Editing a minibinder against clathrin heavy chain

The target, a sequence from a flowering plant's clathrin heavy chain: MDYINRLDNFDGSDFGEIVVKAQLYEEAFAVFKKFNLNVQAVNVLLYNIQSIKRVVEFAFFVEEDAVWSLLGNAQHEAGMVDDAIELFMRLKPA

The starting binder, 66 residues long: PSLKERKERLIALQKMLVKQLIKQGNKDAEEYAKRLEEYVKNDASYEKLAELFEIKLDAVVDEINN

Folding the sequences together gives this model.
Amino acid sequence: MDYINRLDNFDGSDFGEIVVKAQLYEEAFAVFKKFNLNVQAVNVLLYNIQSIKRVVEFAFFVEEDAVWSLLGNAQHEAGMVDDAIELFMRLKPA
Amino acid sequence: PSLKERKERLIALQKMLVKQLIKQGNKDAEEYAKRLEEYVKNDASYEKLAELFEIKLDAVVDEINN
């Protein structure tokens, strides 16, 4: 921790939510992604941008450790690794 | 929202970021303020404003992580 660096009080989560409130969803996604707030980034893609394709792409884009942590947490809570793909398919009924 | 509205909000958002960076003593904040003012004065495209925002966000994240 750098005691001289006052930017350690800068809260990326708070800033990202301000950007969501301004309805700048691409910019909000970028903020959340850069601050490694992957849940909030996925929420923007899913609920604001509403692009299932990009949610899938984001899941493949993040590093395997970050992807595994995100999917592992979701799997632990809901068993979602394969289910997440199937959930995306259910959001586009035939 | 319209492209015009998004551009105006992106400018306002960057002004807010500039104010916070100045308040926190960030040494690059005045340069950022000047570049933003030039972009606004020159009616820069949304794409140029978004590029500036992304560059400055990267700088903020780097400052926090280093």

The site is mostly helical. Its hydrophobic surface runs from target Leu7 and Phe10, past Phe35, Phe15, Val31 and Val19, to Leu24, with the charges of Glu27 and Lys34 alongside. The binder covers it with its first and third helices. Every structure and outcome here reflects how a structure prediction model sees the interface, and none comes from an experiment. Each trial edits the best design so far, called the baseline, and is judged against it.

Trial 1. Ile55Glu puts a charge on the binder's third helix, where the isoleucine has no steady contact with the target. The result is a predicted gain, and the edit is kept. The glutamate finds no partner either, though binder Met16 shifts from target Ile18 to Phe15 and binder Tyr46 now packs against target Glu27. A polar residue may suit this position better, but any effect on the interface looks indirect.

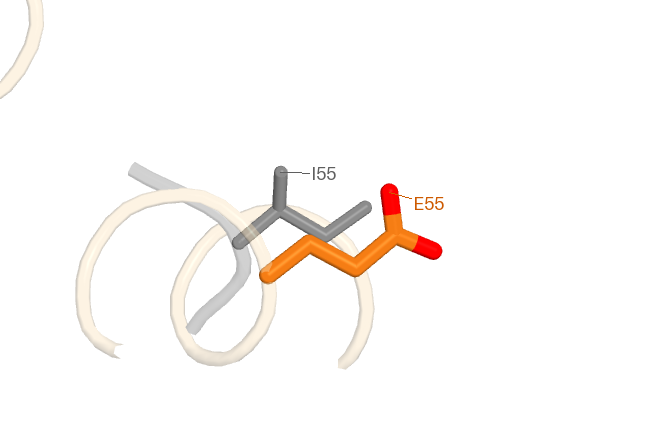
Ile55Glu, with the old side chain gray and the new one orange; target residues, blue in close-ups, are too distant to appear here. These views use one predicted model apiece and draw its polar contacts as dashes; a bond that most other predictions lack is treated as absent in the text.

Trial 2. Glu54Asp + Ile64Gln shortens an acid lying against target Lys34 and replaces an isoleucine touching target Phe10 and Phe35. The prediction is essentially unchanged, so the baseline stands. Binder Asp54 forms a salt bridge with target Lys34, while binder Gln64 leaves Phe35 but stays against Phe10 and hydrogen-bonds to its backbone. The polar contacts may roughly repay the lost packing.

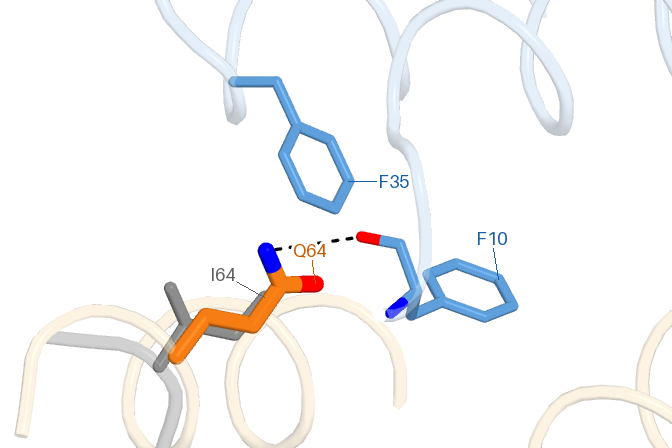
Ile64Gln beside target Phe10 and Phe35.

Trial 3. Gln24Met + Asn26Asp changes the end of the binder's first helix and the following loop, where neither old residue steadily touches the target. This brings a predicted gain, and both edits join the baseline. The methionine lies against target Leu7, Asn9 and Phe10, and the aspartate reaches Leu7. Binder Leu21 also picks up target Phe10. Fuller cover of this hydrophobic end is a likely reason, though neither edit can be credited alone.

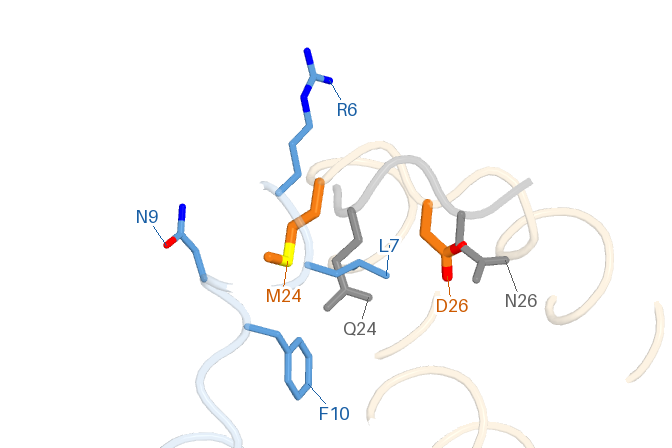
Gln24Met + Asn26Asp with target Arg6, Leu7, Asn9 and Phe10, the old binder laid onto the new pose.

Trial 4. Leu13Ala trims a side chain in the middle of the first helix that rests on target Val19. A predicted loss follows, and the leucine stays. Alanine only grazes target Phe15, and binder Gln20 comes away from target Phe10. A methyl group is probably too small to fill the leucine's space, and new polar contacts from binder Arg6 and Arg9 do not appear to compensate.

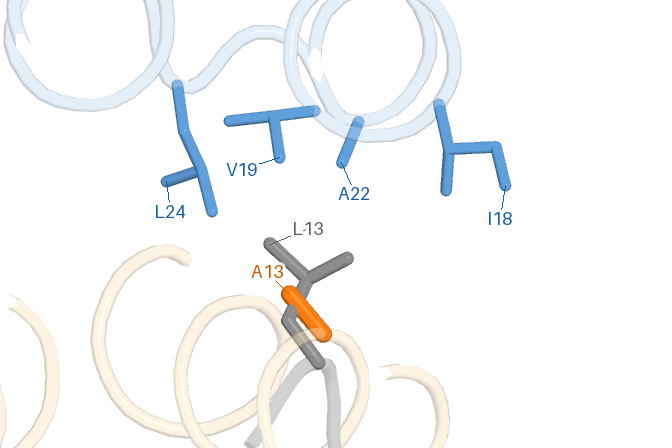
Leu13Ala among target Ile18, Val19, Ala22 and Leu24.

Trial 5. Arg9Ala removes a first-helix side chain that hydrogen-bonds to the backbone of target Ala22 and leans on target Leu24. There is little predicted change, and the edit is not kept. Alanine still touches Leu24, and at the far end binder Ile64 regains target Phe35, which may offset the missing hydrogen bond.

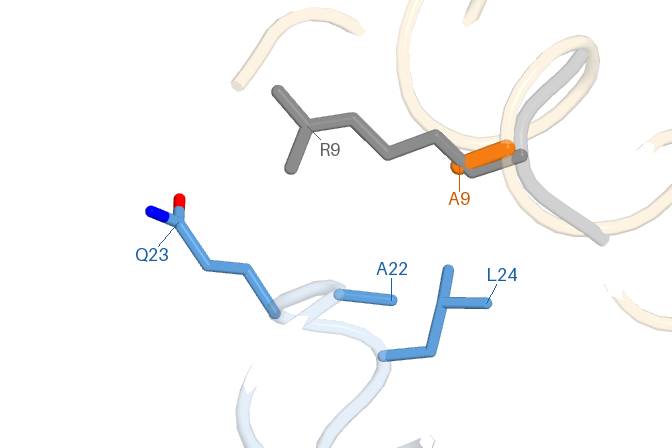
Arg9Ala next to target Ala22, Gln23 and Leu24.

Trial 6. Ser2Thr + Lys48Glu alters the binder's opening loop and reverses a charge on its third helix, both at positions without steady target contact. The pair gives a predicted gain and is carried forward. Neither new residue engages the target. Binder Arg9 moves its packing from target Leu24 to Ala22, and binder Val60 loses target Phe10. These contacts do not explain the gain, which could come from either edit or both.

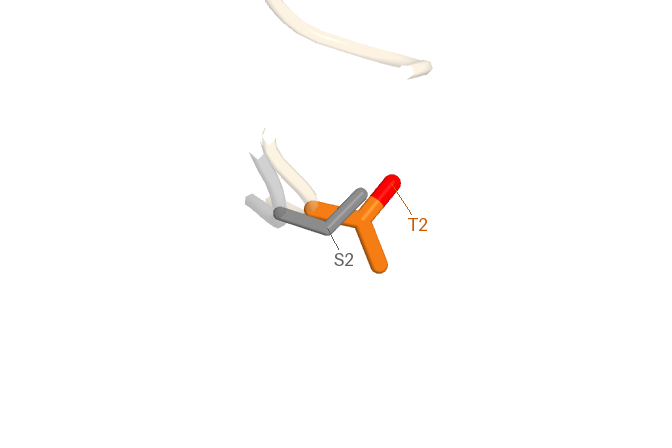
Ser2Thr, with no target residue near enough to draw.

Trial 7. Leu13Ala is made on the new baseline, where the leucine touches target Val19 and Leu24. This time the predicted loss is large. Alanine merely brushes target Ile18 and Ala22, binder Arg9 loses its hydrogen bond to the Ala22 backbone, and binder Leu17 parts from target Phe10. Taken with trial 4, this suggests that the leucine's bulk helps seat the whole first helix.

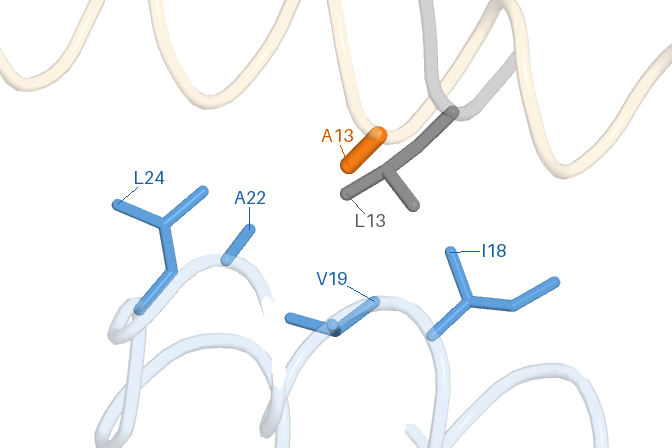
Leu13Ala facing target Ile18, Val19, Ala22 and Leu24.

Trial 8. Leu10Met exchanges a first-helix leucine that sits against target Leu24 for a longer, unbranched side chain. It comes out as a predicted loss. Methionine keeps the Leu24 contact and extends to target Glu27. Touching an acid presumably offers a nonpolar group little, and a more flexible chain may cost more to hold in place.

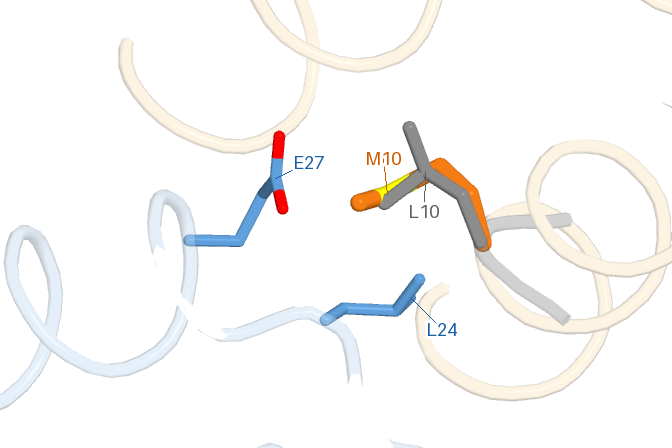
Leu10Met with target Leu24 and Glu27.

Trial 9. Gln20Trp + Leu57Trp places a tryptophan on each contact helix. In the baseline the glutamine touches target Phe10, and the leucine lies against target Val31 and Lys34. The predicted loss is large, and the binder can no longer be placed with confidence, so there are no new contacts to read. An indole ring may be too bulky for the close fit at binder position 57, but either edit could be responsible.

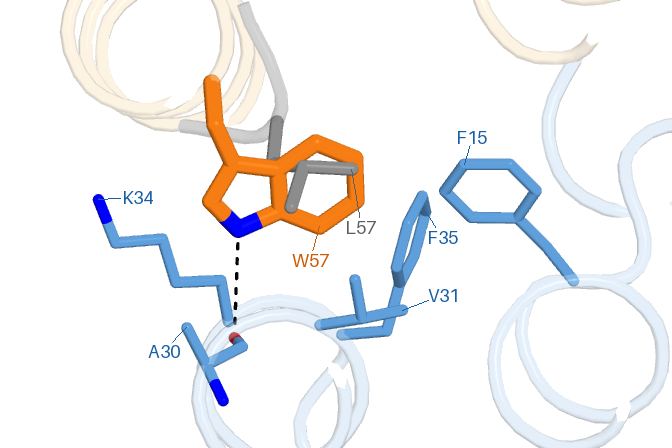
Leu57Trp amid target Phe15, Ala30, Val31, Lys34 and Phe35.

Trial 10. Arg6Ile + Ile64Leu edits opposite ends of the interface, where the arginine rests on target Leu24 and the isoleucine on target Leu7. Together they produce a predicted loss. Binder Leu64 keeps target Leu7 and adds Phe10 and Phe35, but binder Ile6 scarcely reaches target Leu24, and binder Pro1 leaves target Gln23. Loosening near the binder's N terminus may outweigh the added packing, although the edits are not tested separately.

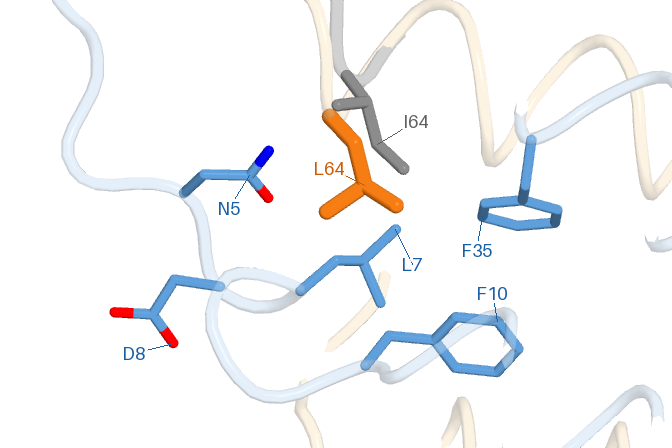
Ile64Leu near target Asn5, Leu7, Asp8, Phe10 and Phe35.

Trial 11. Arg9Ala returns, with the arginine now both packed against target Ala22 and hydrogen-bonded to its backbone. The outcome is a large predicted loss. Alanine touches target Leu24 instead, and on the third helix binder Tyr46 loses its packing with target Glu27 and binder Glu54 its salt bridge to target Lys34. The same edit is neutral in trial 5, so the arginine's value seems to depend on the rest of the binder and how it sits.

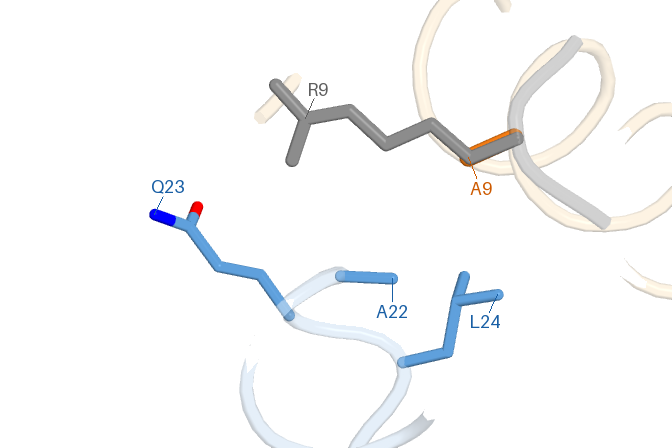
Arg9Ala alongside target Ala22, Gln23 and Leu24.

Trial 12. Gly25Ala + Asp26Glu modifies the loop after the first helix, where the glycine has no steady target contact and the aspartate touches target Leu7. Neither gain nor loss is predicted, and the baseline is retained. Alanine stays clear of the target and glutamate keeps the Leu7 contact, which suggests some tolerance for slightly larger residues in this loop.

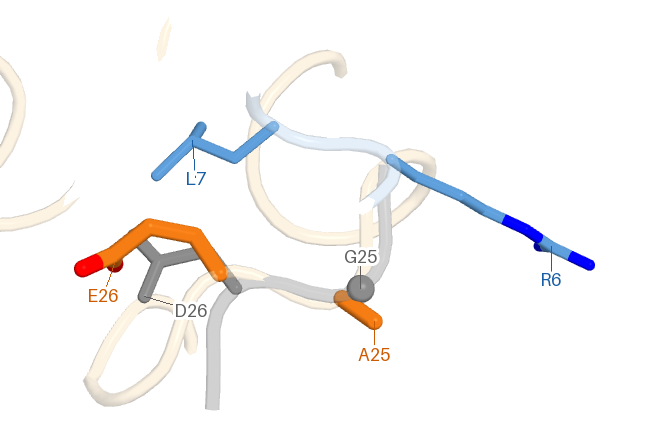
Gly25Ala + Asp26Glu beside target Arg6 and Leu7.

Trial 13. Leu17Tyr + Glu54Arg replaces a first-helix leucine lying against target Phe10 and Phe15, and a third-helix glutamate that touches target Ala30 and forms a salt bridge with target Lys34. A large predicted loss results, with no reliable arrangement of the complex. Both edits are plausible causes: tyrosine brings bulk and a hydroxyl into a nonpolar patch, and arginine sets a positive charge beside the lysine.

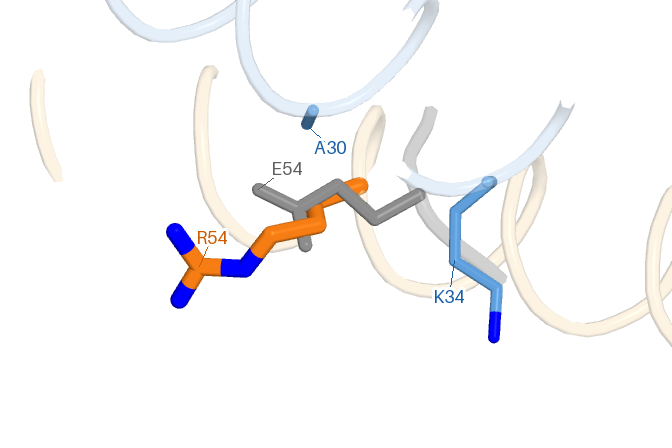
Glu54Arg with target Ala30 and Lys34.

Trial 14. Ala50Glu lengthens a third-helix residue that only just reaches target Glu27. The design shows a predicted loss. The new glutamate presses against Glu27, bringing like charges together, while binder Tyr46 loses its packing there and binder Glu54 loses its salt bridge to target Lys34. Repulsion between the acids is the simplest reading.

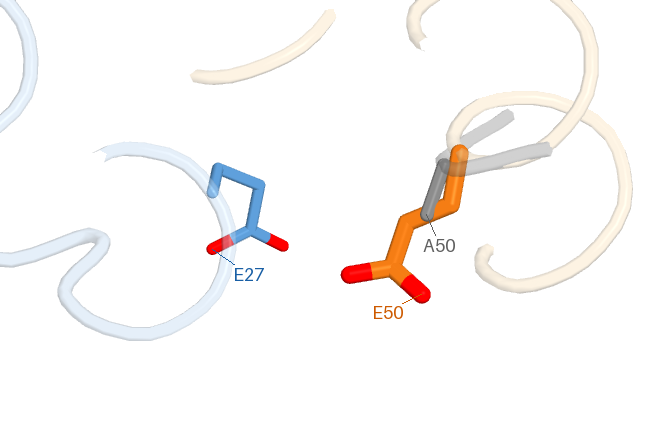
Ala50Glu opposite target Glu27.

Trial 15. Tyr46Trp + Asp58Gln changes third-helix partners of the target's charged residues: the tyrosine packs against and hydrogen-bonds to Glu27, and the aspartate forms a salt bridge with Lys34. Here the prediction is a large loss, and the binder's placement becomes uncertain. Tryptophan lacks the hydroxyl and glutamine the charge, so both polar anchors may be weakened, in shares that cannot be separated.

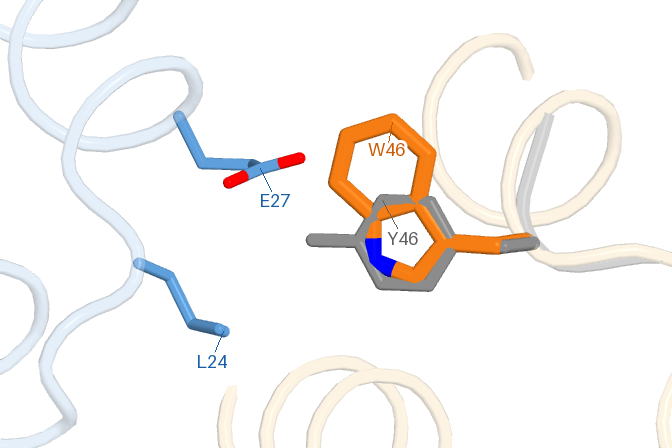
Tyr46Trp near target Leu24 and Glu27, the variant laid onto the baseline's pose.

Trial 16. Leu13Pro + Glu54Arg swaps out the leucine that contacts target Val19 and Leu24, along with the glutamate paired with target Lys34. The combination gives a large predicted loss and no trustworthy model of the complex. Proline probably distorts the middle of the first helix, and arginine may repel Lys34. Glu54Arg also appears in trial 13, but never alone, so its own cost is unknown.

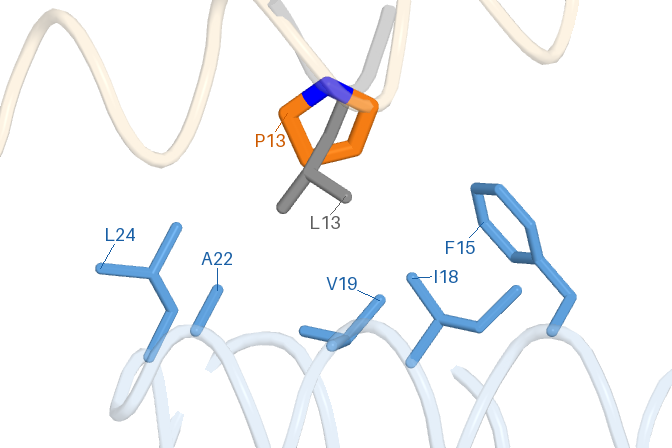
Leu13Pro with target Phe15, Ile18, Val19, Ala22 and Leu24, the variant laid onto the baseline's pose.

Trial 17. Val61Ile adds a carbon to a third-helix side chain that touches target Lys34 and Phe35. The prediction holds about level, and valine remains in the baseline. Isoleucine meets the same target residues, so there seems to be room for the extra carbon but little for it to do.

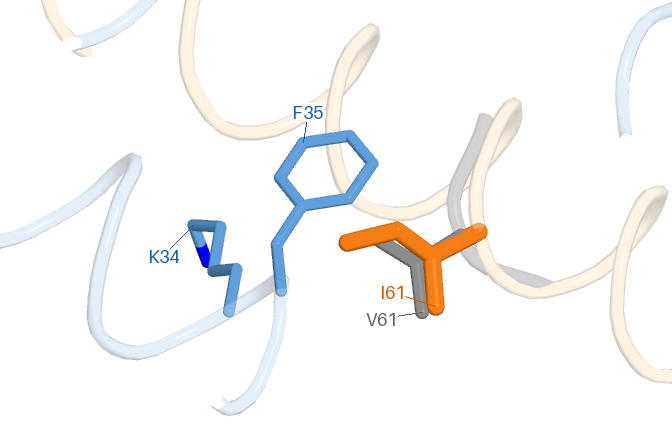
Val61Ile against target Lys34 and Phe35.

Trial 18. Leu10Gln puts an amide in place of the first-helix leucine resting on target Leu24. This leads to a large predicted loss. Glutamine hydrogen-bonds to target Glu27 but gives up Leu24, and binder Arg9, Tyr46 and Glu54 each lose some packing. The new bond apparently cannot replace the hydrophobic contact, which fits the milder loss with methionine, where that contact survives.

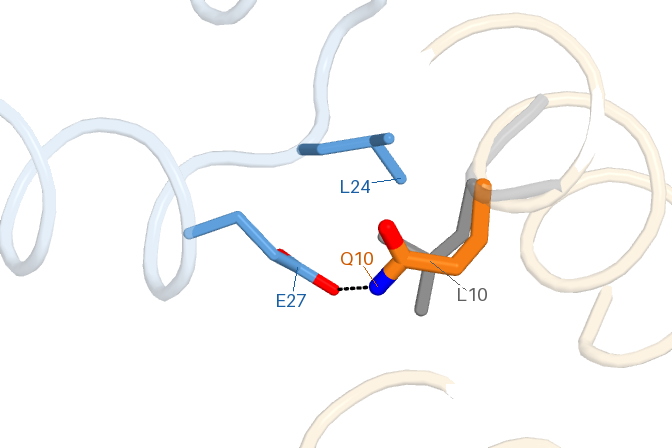
Leu10Gln beside target Leu24 and Glu27.

The best design overall is the baseline set in trial 6: PTLKERKERLIALQKMLVKQLIKMGDKDAEEYAKRLEEYVKNDASYEELAELFEEKLDAVVDEINN

It carries Ser2Thr + Gln24Met + Asn26Asp + Lys48Glu + Ile55Glu, which together give a large predicted gain over the start and a confidently modelled interface. Of the changed binder residues, only Met24 and Asp26 steadily touch the target, at Phe10 and Leu7 respectively.

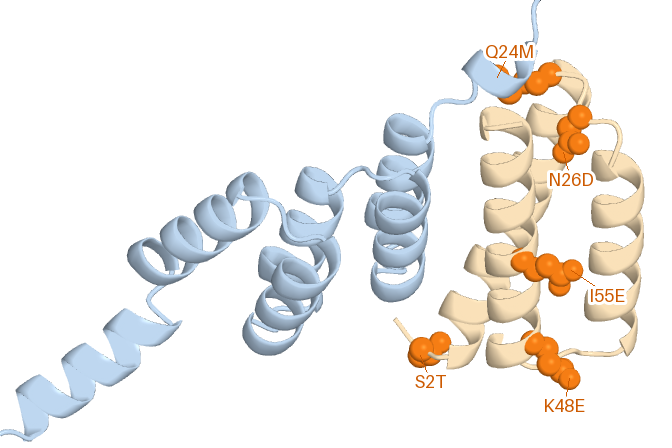
The whole final complex, target pale blue and binder pale orange, with the side chains that differ from the start as orange spheres.

Against this target, the predictions favor a first helix with a closely fitted aliphatic face. Binder Leu10 and Leu13 cover target Leu24 and Val19, and they have the clearest support from single edits. Binder Leu17, Gln20, Leu21 and Met24 gather around target Phe10, while binder Asp26, Glu63 and Ile64 flank target Leu7. Binder Arg9, hydrogen-bonded to the backbone of target Ala22, is worth keeping in the final design, although an earlier baseline tolerates its removal.

On the third helix, the favored pattern is hydrophobic packing bordered by complementary polar groups. Binder Phe53, which is never edited, joins Leu57 and Val61 in covering target Phe15, Val31, Lys34 and Phe35, and isoleucine serves about as well as the valine. Binder Tyr46 offers a hydrogen bond to target Glu27, and acids at binder positions 54 and 58 pair with target Lys34. Away from the interface, glutamate is favored over isoleucine at binder position 55.

The predictions argue against shrinking binder Leu13, making binder Leu10 polar or more flexible, and placing an acid at binder position 50, next to target Glu27. On the less direct evidence of paired edits, they also discourage larger aromatic residues within the contact face, proline in the first helix, and a lost or reversed charge opposite target Lys34.